The target is the transcription termination protein NusA from the TACK group, possibly just one domain of it.

Target sequence: MSNEPRFTLTNDELTLMSVFSGLTGVNPITCKIVDDIVYFLISDEDIYTILSDPIMRREIRKNISGRLTNEKVLKELSRIISENLNKSAYVVAYYPDPIRFLRGFFGLNSDARILMSESAGRKVVTIQVPPNRKGAVIGRGGVRARAGRIFSKALYGIEKINIR

Starting minibinder: SEEKKREYEILITALSRAYGYIGGEHVRTERTLETDPNLSEETRKELKEIAKEQEKIIEELEERIEEAEEKLDE

Computed backbone of the complex, before any changes:
């Protein structure tokens, strides 16, 4: 039995998913608008589908130095999508491992620690970052933290994310 | 020449499609390794070897695409 999450979409979010599909050739898993910021969730397999288009690959590649990593490609794709939509948009990848998802979603590097705990079936995550990075992780008005909680609940059943 | 540019475009398209196909298969192989609790240690080892070869092929395809793109731009 599939354990994939189900997302309820507004009409605006459905329209944005269609626009994303037209720009990239892939259907995102979901789209969520949080405080006028658009988040598109794709699979990591979708990254390779996007890069199989030589025009799109060349456009993404020209602003990336070194190896193409998922993180670099998603960052550049987010920039391209934001420009095409004339809105702030982020393209994020689903992974079965919630820690890998969270590192990608929040842009965490080796100076961040992620601690997962479960008590009475309630999954709680604590993300520890240096004080000078905390604002960027939470986002203006807490928007990135709220978006992260939405996806983490839907994808993994995580009840709470504490950013410290 | 225009004939050479068209040939490089054909090559880049074929390489890019192969890159996408092998990349997708690599993701699926890694997902099986990550999520299937019933793999024997022998099968797990074989899938890890396959994933390693897929990564090598992906890197070779990236290099060939970039080389062909440089030729196209000359």
């Amino acid at each position: 039995m599939s354990n994939e999450p189900r997302f309820t979409l507004t009409n605006d979010e459905l329209t944005l998913m269609s626009v994303f599909s037209g720009l990239t050739g892939v259907n995102p898993i979901t789209c969520k608008i949080v405080d006028d910021i658009v988040y598109f969730l794709i699979s990591d397999e979708d990254i390779y589908t996007i890069l199989s288009d030589p025009i799109m690959r060349r456009e993404i590649r020209k602003n990336i130095s070194g190896r193409l990593t998922n993180e670099k490609v998603l960052k550049e794709l987010s920039r391209i999508i934001s420009e095409n939509l004339n809105k702030s948009a982020y393209v994020v990848a689903y992974y079965p491992d919630p820690i890998r998802f969270l590192r990608g979603f929040f842009g965490l590097n080796s100076d961040a620690r992620i601690l997962m705990s479960e008590s009475a079936g309630r999954k709680v995550v604590t993300i520890q970052v240096p004080p000078n990075r905390k604002g960027a992780v939470i986002g203006r008005g807490g928007v990135r933290a709220r978006a992260g909680r939405i996806f983490s609940k839907a994808l993994y059943g995580i009840e709470k994310i504490n950013i410290r | 020449s225009e004939e050479k540019k068209r040939e490089y475009e054909i090559l880049i398209t074929a390489l890019s499609r192969a890159y996408g196909y092998i990349g997708g298969e690599h993701v699926r192989t890694e997902r099986t390794l990550e999520t299937d609790p019933n793999l024997s240690e022998e099968t797990r080892k074989e899938l890890k070897e396959i994933a390693k070869e897929q990564e090598k092929i992906i890197e070779e395809l990236e290099e060939r695409i970039e080389e062909a793109e440089e030729k196209l731009d000359e």

All structures and binding effects described here are predicted by computer, not measured in a laboratory.

## Mutant 1

What does Y19M, in the binder's first helix, do to binding?

Predicted affinity is lower, so the starting design remains the current lead. Tyrosine rests against target Y48 and L51, whereas methionine only grazes them, suggesting that the ring fits better. Binder E69 gains a salt bridge to target R57, apparently without compensating.

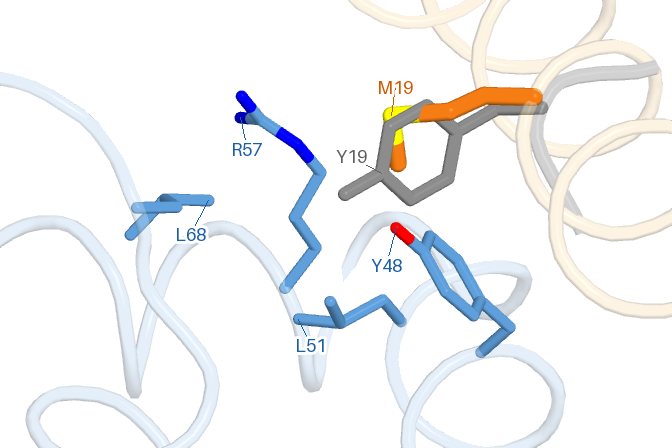
Y19M, with the old side chain gray, the new one orange, and target Y48, L51, R57 and L68 blue. The close-ups each come from a single predicted structure, whose polar contacts are dashed; only those that persist from model to model count as bonds in the text.

## Mutant 2

How does E62D, in the second helix, fare?

It has higher predicted affinity and becomes the current lead. Glutamate merely brushes target R57 and L68, but aspartate forms salt bridges with target R57 and R61. The shorter side chain probably positions the same charge better.

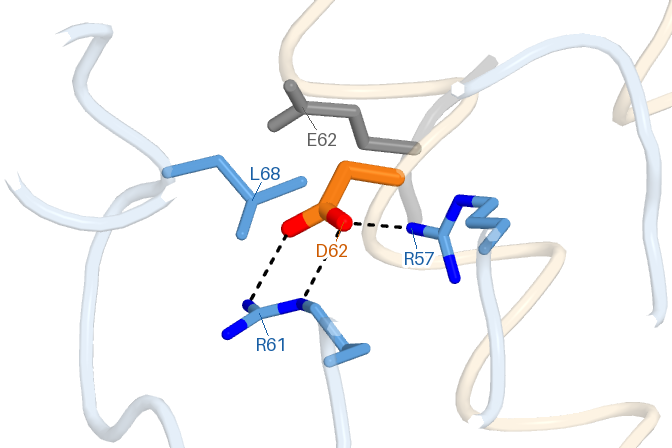
E62D beside target R57, R61 and L68.

## Mutant 3

What follows from E9R, a charge reversal in the first helix?

Predicted affinity is about the same, and E9 stays. Neither side chain steadily contacts the target, which may explain why charge matters little here.

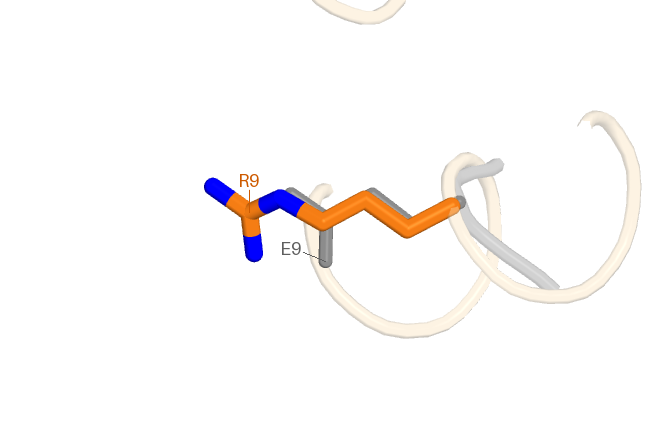
E9R, with no target residue near enough to draw.

## Mutant 4

How does I22V, in the first helix, compare?

It leaves predicted affinity essentially unchanged and is not kept. Neither residue makes lasting contact with the target, so the missing methyl group seems unimportant.

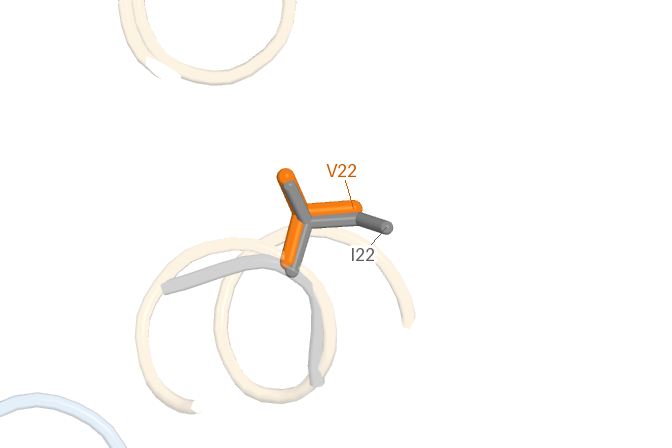
I22V, with no target residue close enough to show.

## Mutant 5

What happens with R28H/E69D, one substitution in each helix?

Predicted affinity hardly moves, and the current lead stands. Binder position 28 trades its salt bridge to target E45 for a hydrogen bond and packing. Binder position 69 goes from lying against target R58 to forming a salt bridge with it. The effects may cancel, or both may be small.

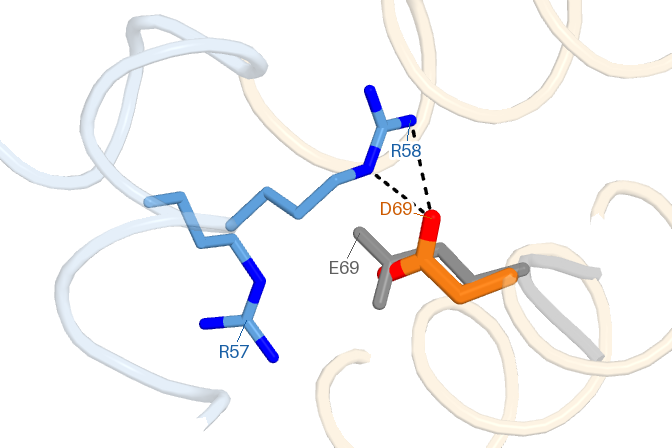
E69D beside target R57 and R58.

## Mutant 6

What comes of E59L/E69F, both in the second helix?

Predicted affinity is higher, making this the current lead. Leucine replaces a salt bridge to target R67 with packing, while phenylalanine lies against target R58, as glutamate did. Nonpolar groups plausibly suit arginine's hydrocarbon stem and flat tip. Binder I12 also gains contact with target P54, and binder D62 a backbone hydrogen bond with target R57. Neither substitution can be credited alone.

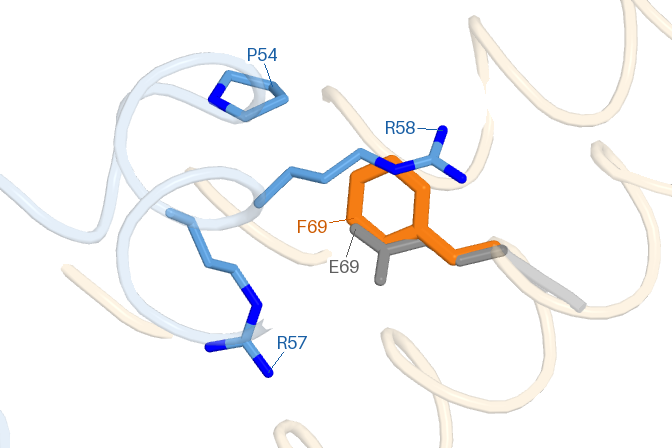
E69F near target P54, R57 and R58.

## Mutant 7

How does the second helix respond to D62G?

The mutant has lower predicted affinity, so D62 stays. Glycine loses the salt bridges to target R57 and R61 and the backbone hydrogen bond, and may loosen the helix. Contacts with target P54 and a bridge to target R67 also disappear, although binder F69 and D73 gain others.

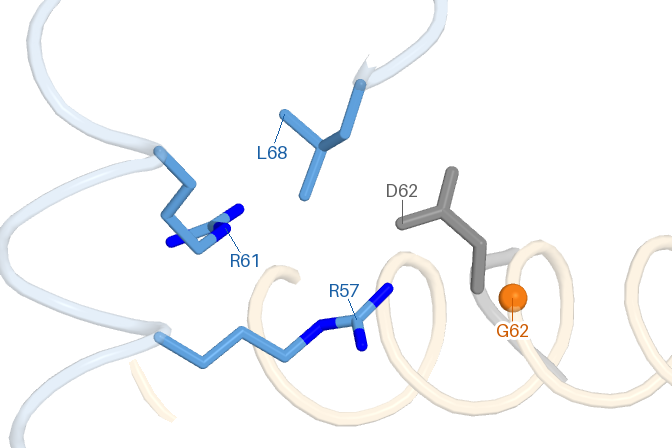
D62G with target R57, R61 and L68.

## Mutant 8

What is the effect of L59I, in the second helix?

Predicted affinity is much the same, and L59 is retained. Both isomers nestle against target R67, so this contact seems to tolerate either branching pattern.

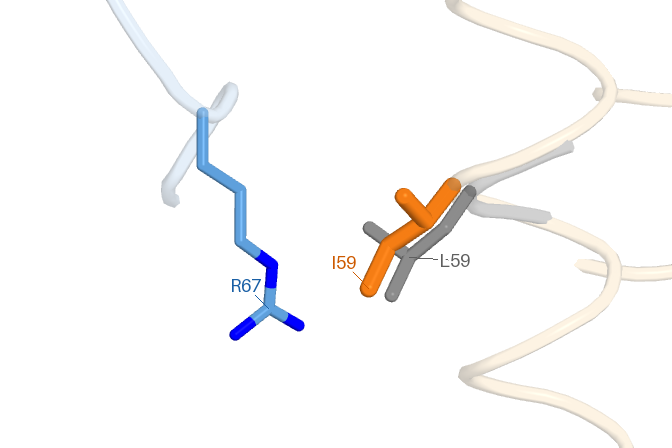
L59I next to target R67.

## Mutant 9

Where does Y19W/E55D, spanning both helices, leave the design?

Predicted affinity is lower, and the pair is dropped. Tryptophan keeps tyrosine's contacts with target Y48 and L51, but aspartate loses the salt bridge to target R67, perhaps through shorter reach. Binder D62 also loses its backbone hydrogen bond with target R57. Either substitution could be responsible.

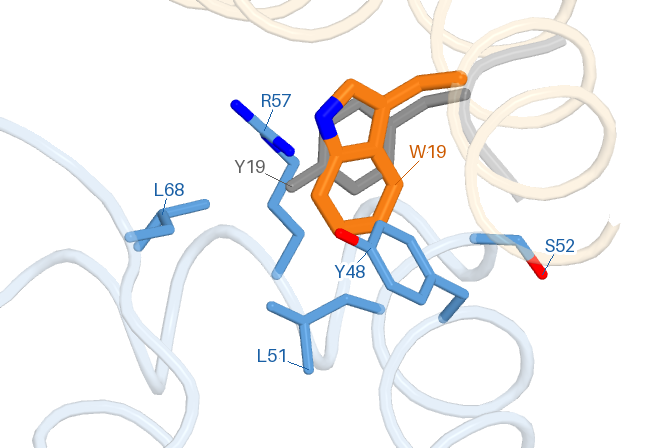
Y19W among target Y48, L51, S52, R57 and L68.

## Mutant 10

How does I12L/R31K, in the first helix, turn out?

With lower predicted affinity, it is set aside. Leucine loses isoleucine's contact with target P54, while lysine preserves arginine's salt bridge to target D44 and contact with target P96. That points toward binder position 12 without clearing R31K.

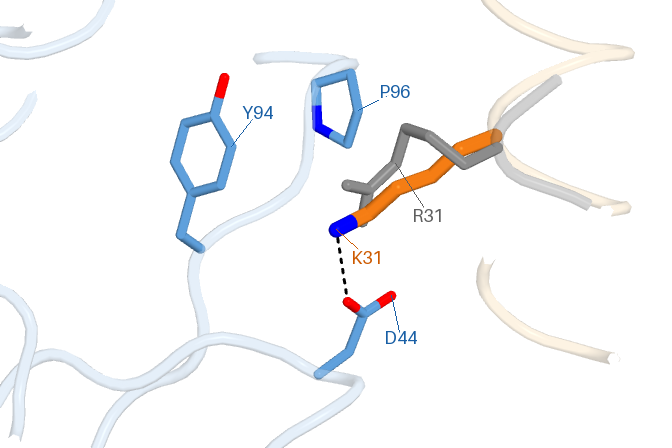
R31K near target D44, Y94 and P96.

## Mutant 11

What does V27G do in the first helix?

Predicted affinity is far lower, and V27 stays. Valine sits against target D44, E45 and Y48, whereas glycine holds no stable contact and probably leaves a gap. A new salt bridge from binder R31 to target E45 does not appear to offset this.

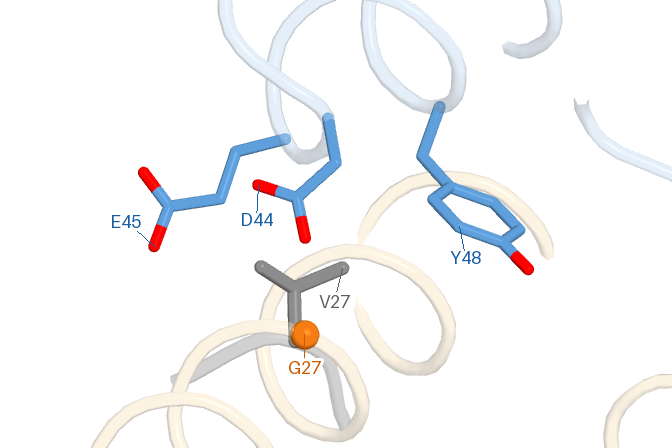
V27G facing target D44, E45 and Y48.

## Mutant 12

What results from S16L/G23V, both in the first helix?

The pair gives much lower predicted affinity and is discarded. Serine contacts target S52 and P54; leucine meets target P54 and R57 instead. Valine presses against target Y48, which glycine only skims. The binder shifts, separating its Y19 from target Y48 and bringing its E30 near the like-charged target E45. Added bulk at either site may force this rearrangement.

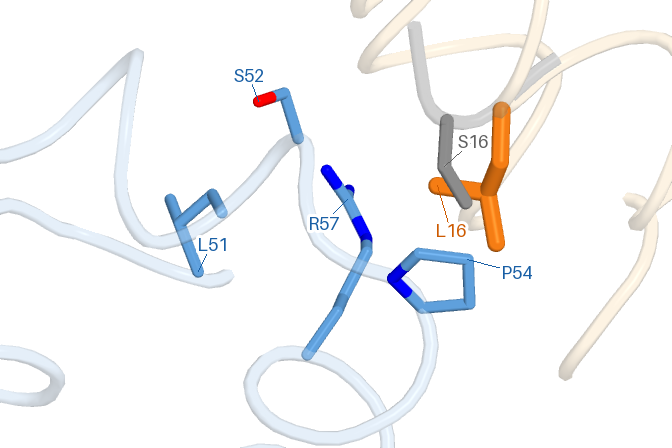
S16L with target L51, S52, P54 and R57.

## Mutant 13

How does S16Q/Y19L, on neighboring turns of the first helix, perform?

Far lower predicted affinity leaves the current lead in place. The original residues cover target Y48, L51, S52 and P54, but the mutant cannot be placed reliably on the target, so its contacts offer no explanation.

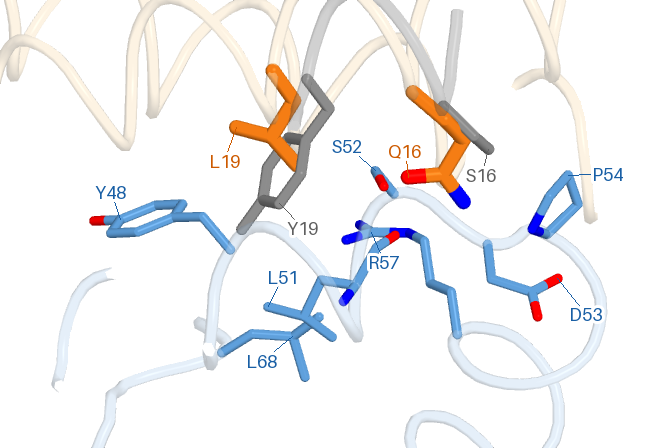
S16Q/Y19L with target residues including Y48, L51, S52 and P54.

## Mutant 14

What about V27H/E66Y, which alters both helices?

Predicted affinity is much lower, and neither substitution is kept. Histidine gains a hydrogen bond to target D44 but loses valine's contact with target Y48. Tyrosine gives up glutamate's salt bridges to target R57 and R61 and finds no steady partner. Both losses may contribute.

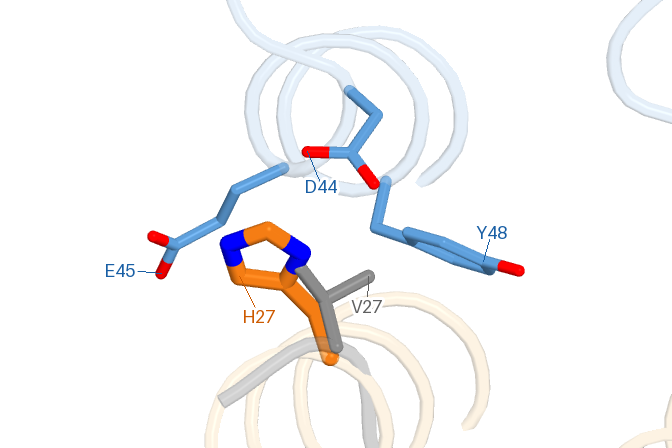
V27H beside target D44, E45 and Y48.

## Mutant 15

What happens when V27L/D62E lengthens a side chain in each helix?

The result is lower predicted affinity, so the current lead holds. Leucine retains valine's partners, target D44, E45 and Y48. Glutamate pairs with target R67 instead of R57 and R61. This fits the earlier preference for aspartate, though leucine may also carry a cost.

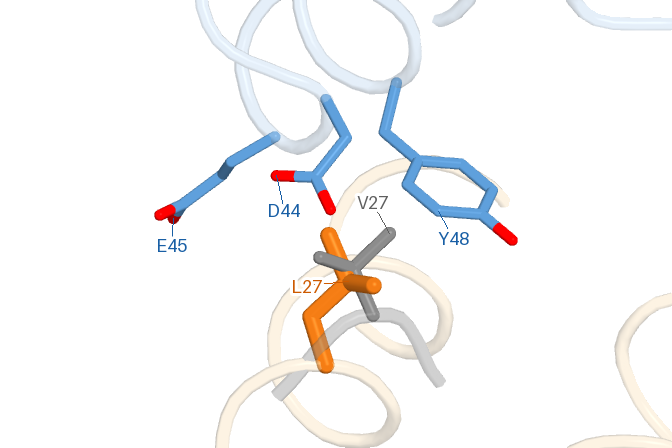
V27L against target D44, E45 and Y48.

## Mutant 16

How does G20S, in the first helix, affect binding?

Predicted affinity is far lower, and G20 stays. Glycine lightly touches target Y48 and S52, while serine hydrogen-bonds to that tyrosine's backbone and leans on target S52. These gains do not explain the outcome. Binder S16 does lose contact with target P54, hinting that even a small side chain disturbs the fit.

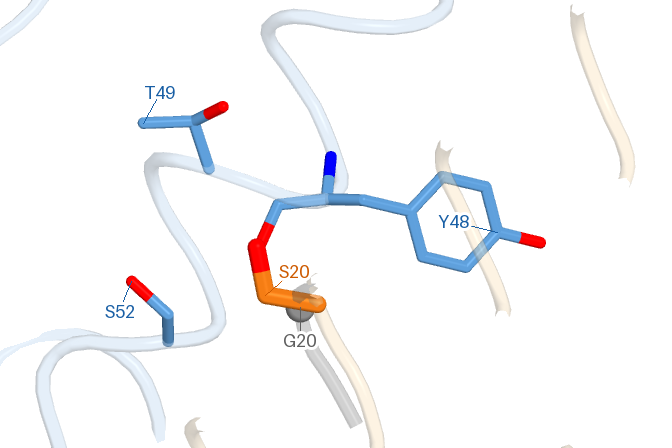
G20S near target Y48, T49 and S52.

## What the target wants

The best design overall is mutant 6, carrying E59L/E62D/E69F, with far higher predicted affinity than the start.

Final sequence: SEEKKREYEILITALSRAYGYIGGEHVRTERTLETDPNLSEETRKELKEIAKEQEKIILELDERIEEAFEKLDE

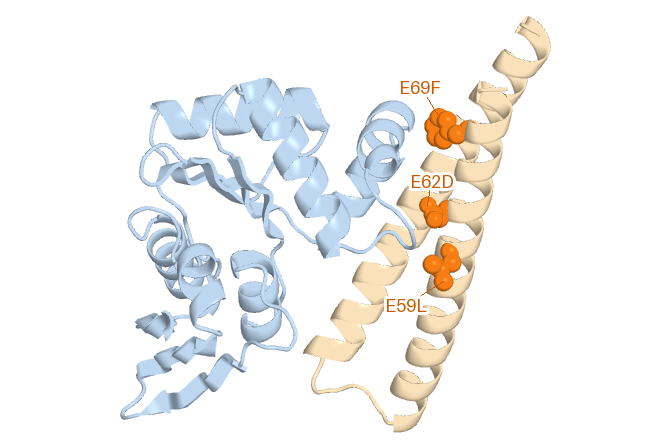
The final complex, with the target pale blue, the binder pale orange, and the side chains from E59L/E62D/E69F as orange spheres.

On the binder's first helix, the predictions favor a close fit: compact, nonpolar V27 against target D44, E45 and Y48, aromatic Y19 against target Y48 and L51, and glycine at position 20. Binder I12 and S16 cover target P54, while positive R28 and R31 pair with target E45 and D44, though none of these binder residues is tested alone.

On the second helix, they favor complementing the target's arginines. Binder D62, bridging target R57 and R61, has the clearest support, with acidic E55, E66 and D73 adding further salt bridges. Nonpolar binder L59 and F69 are favored as a pair against target R67 and R58, and isoleucine serves about equally at 59.

The predictions argue against removing the binder's side chains at 27 or 62, replacing Y19 with methionine, or putting serine at 20. Paired substitutions also suggest avoiding bulk at 16 and 23 and the loss of charge at 66.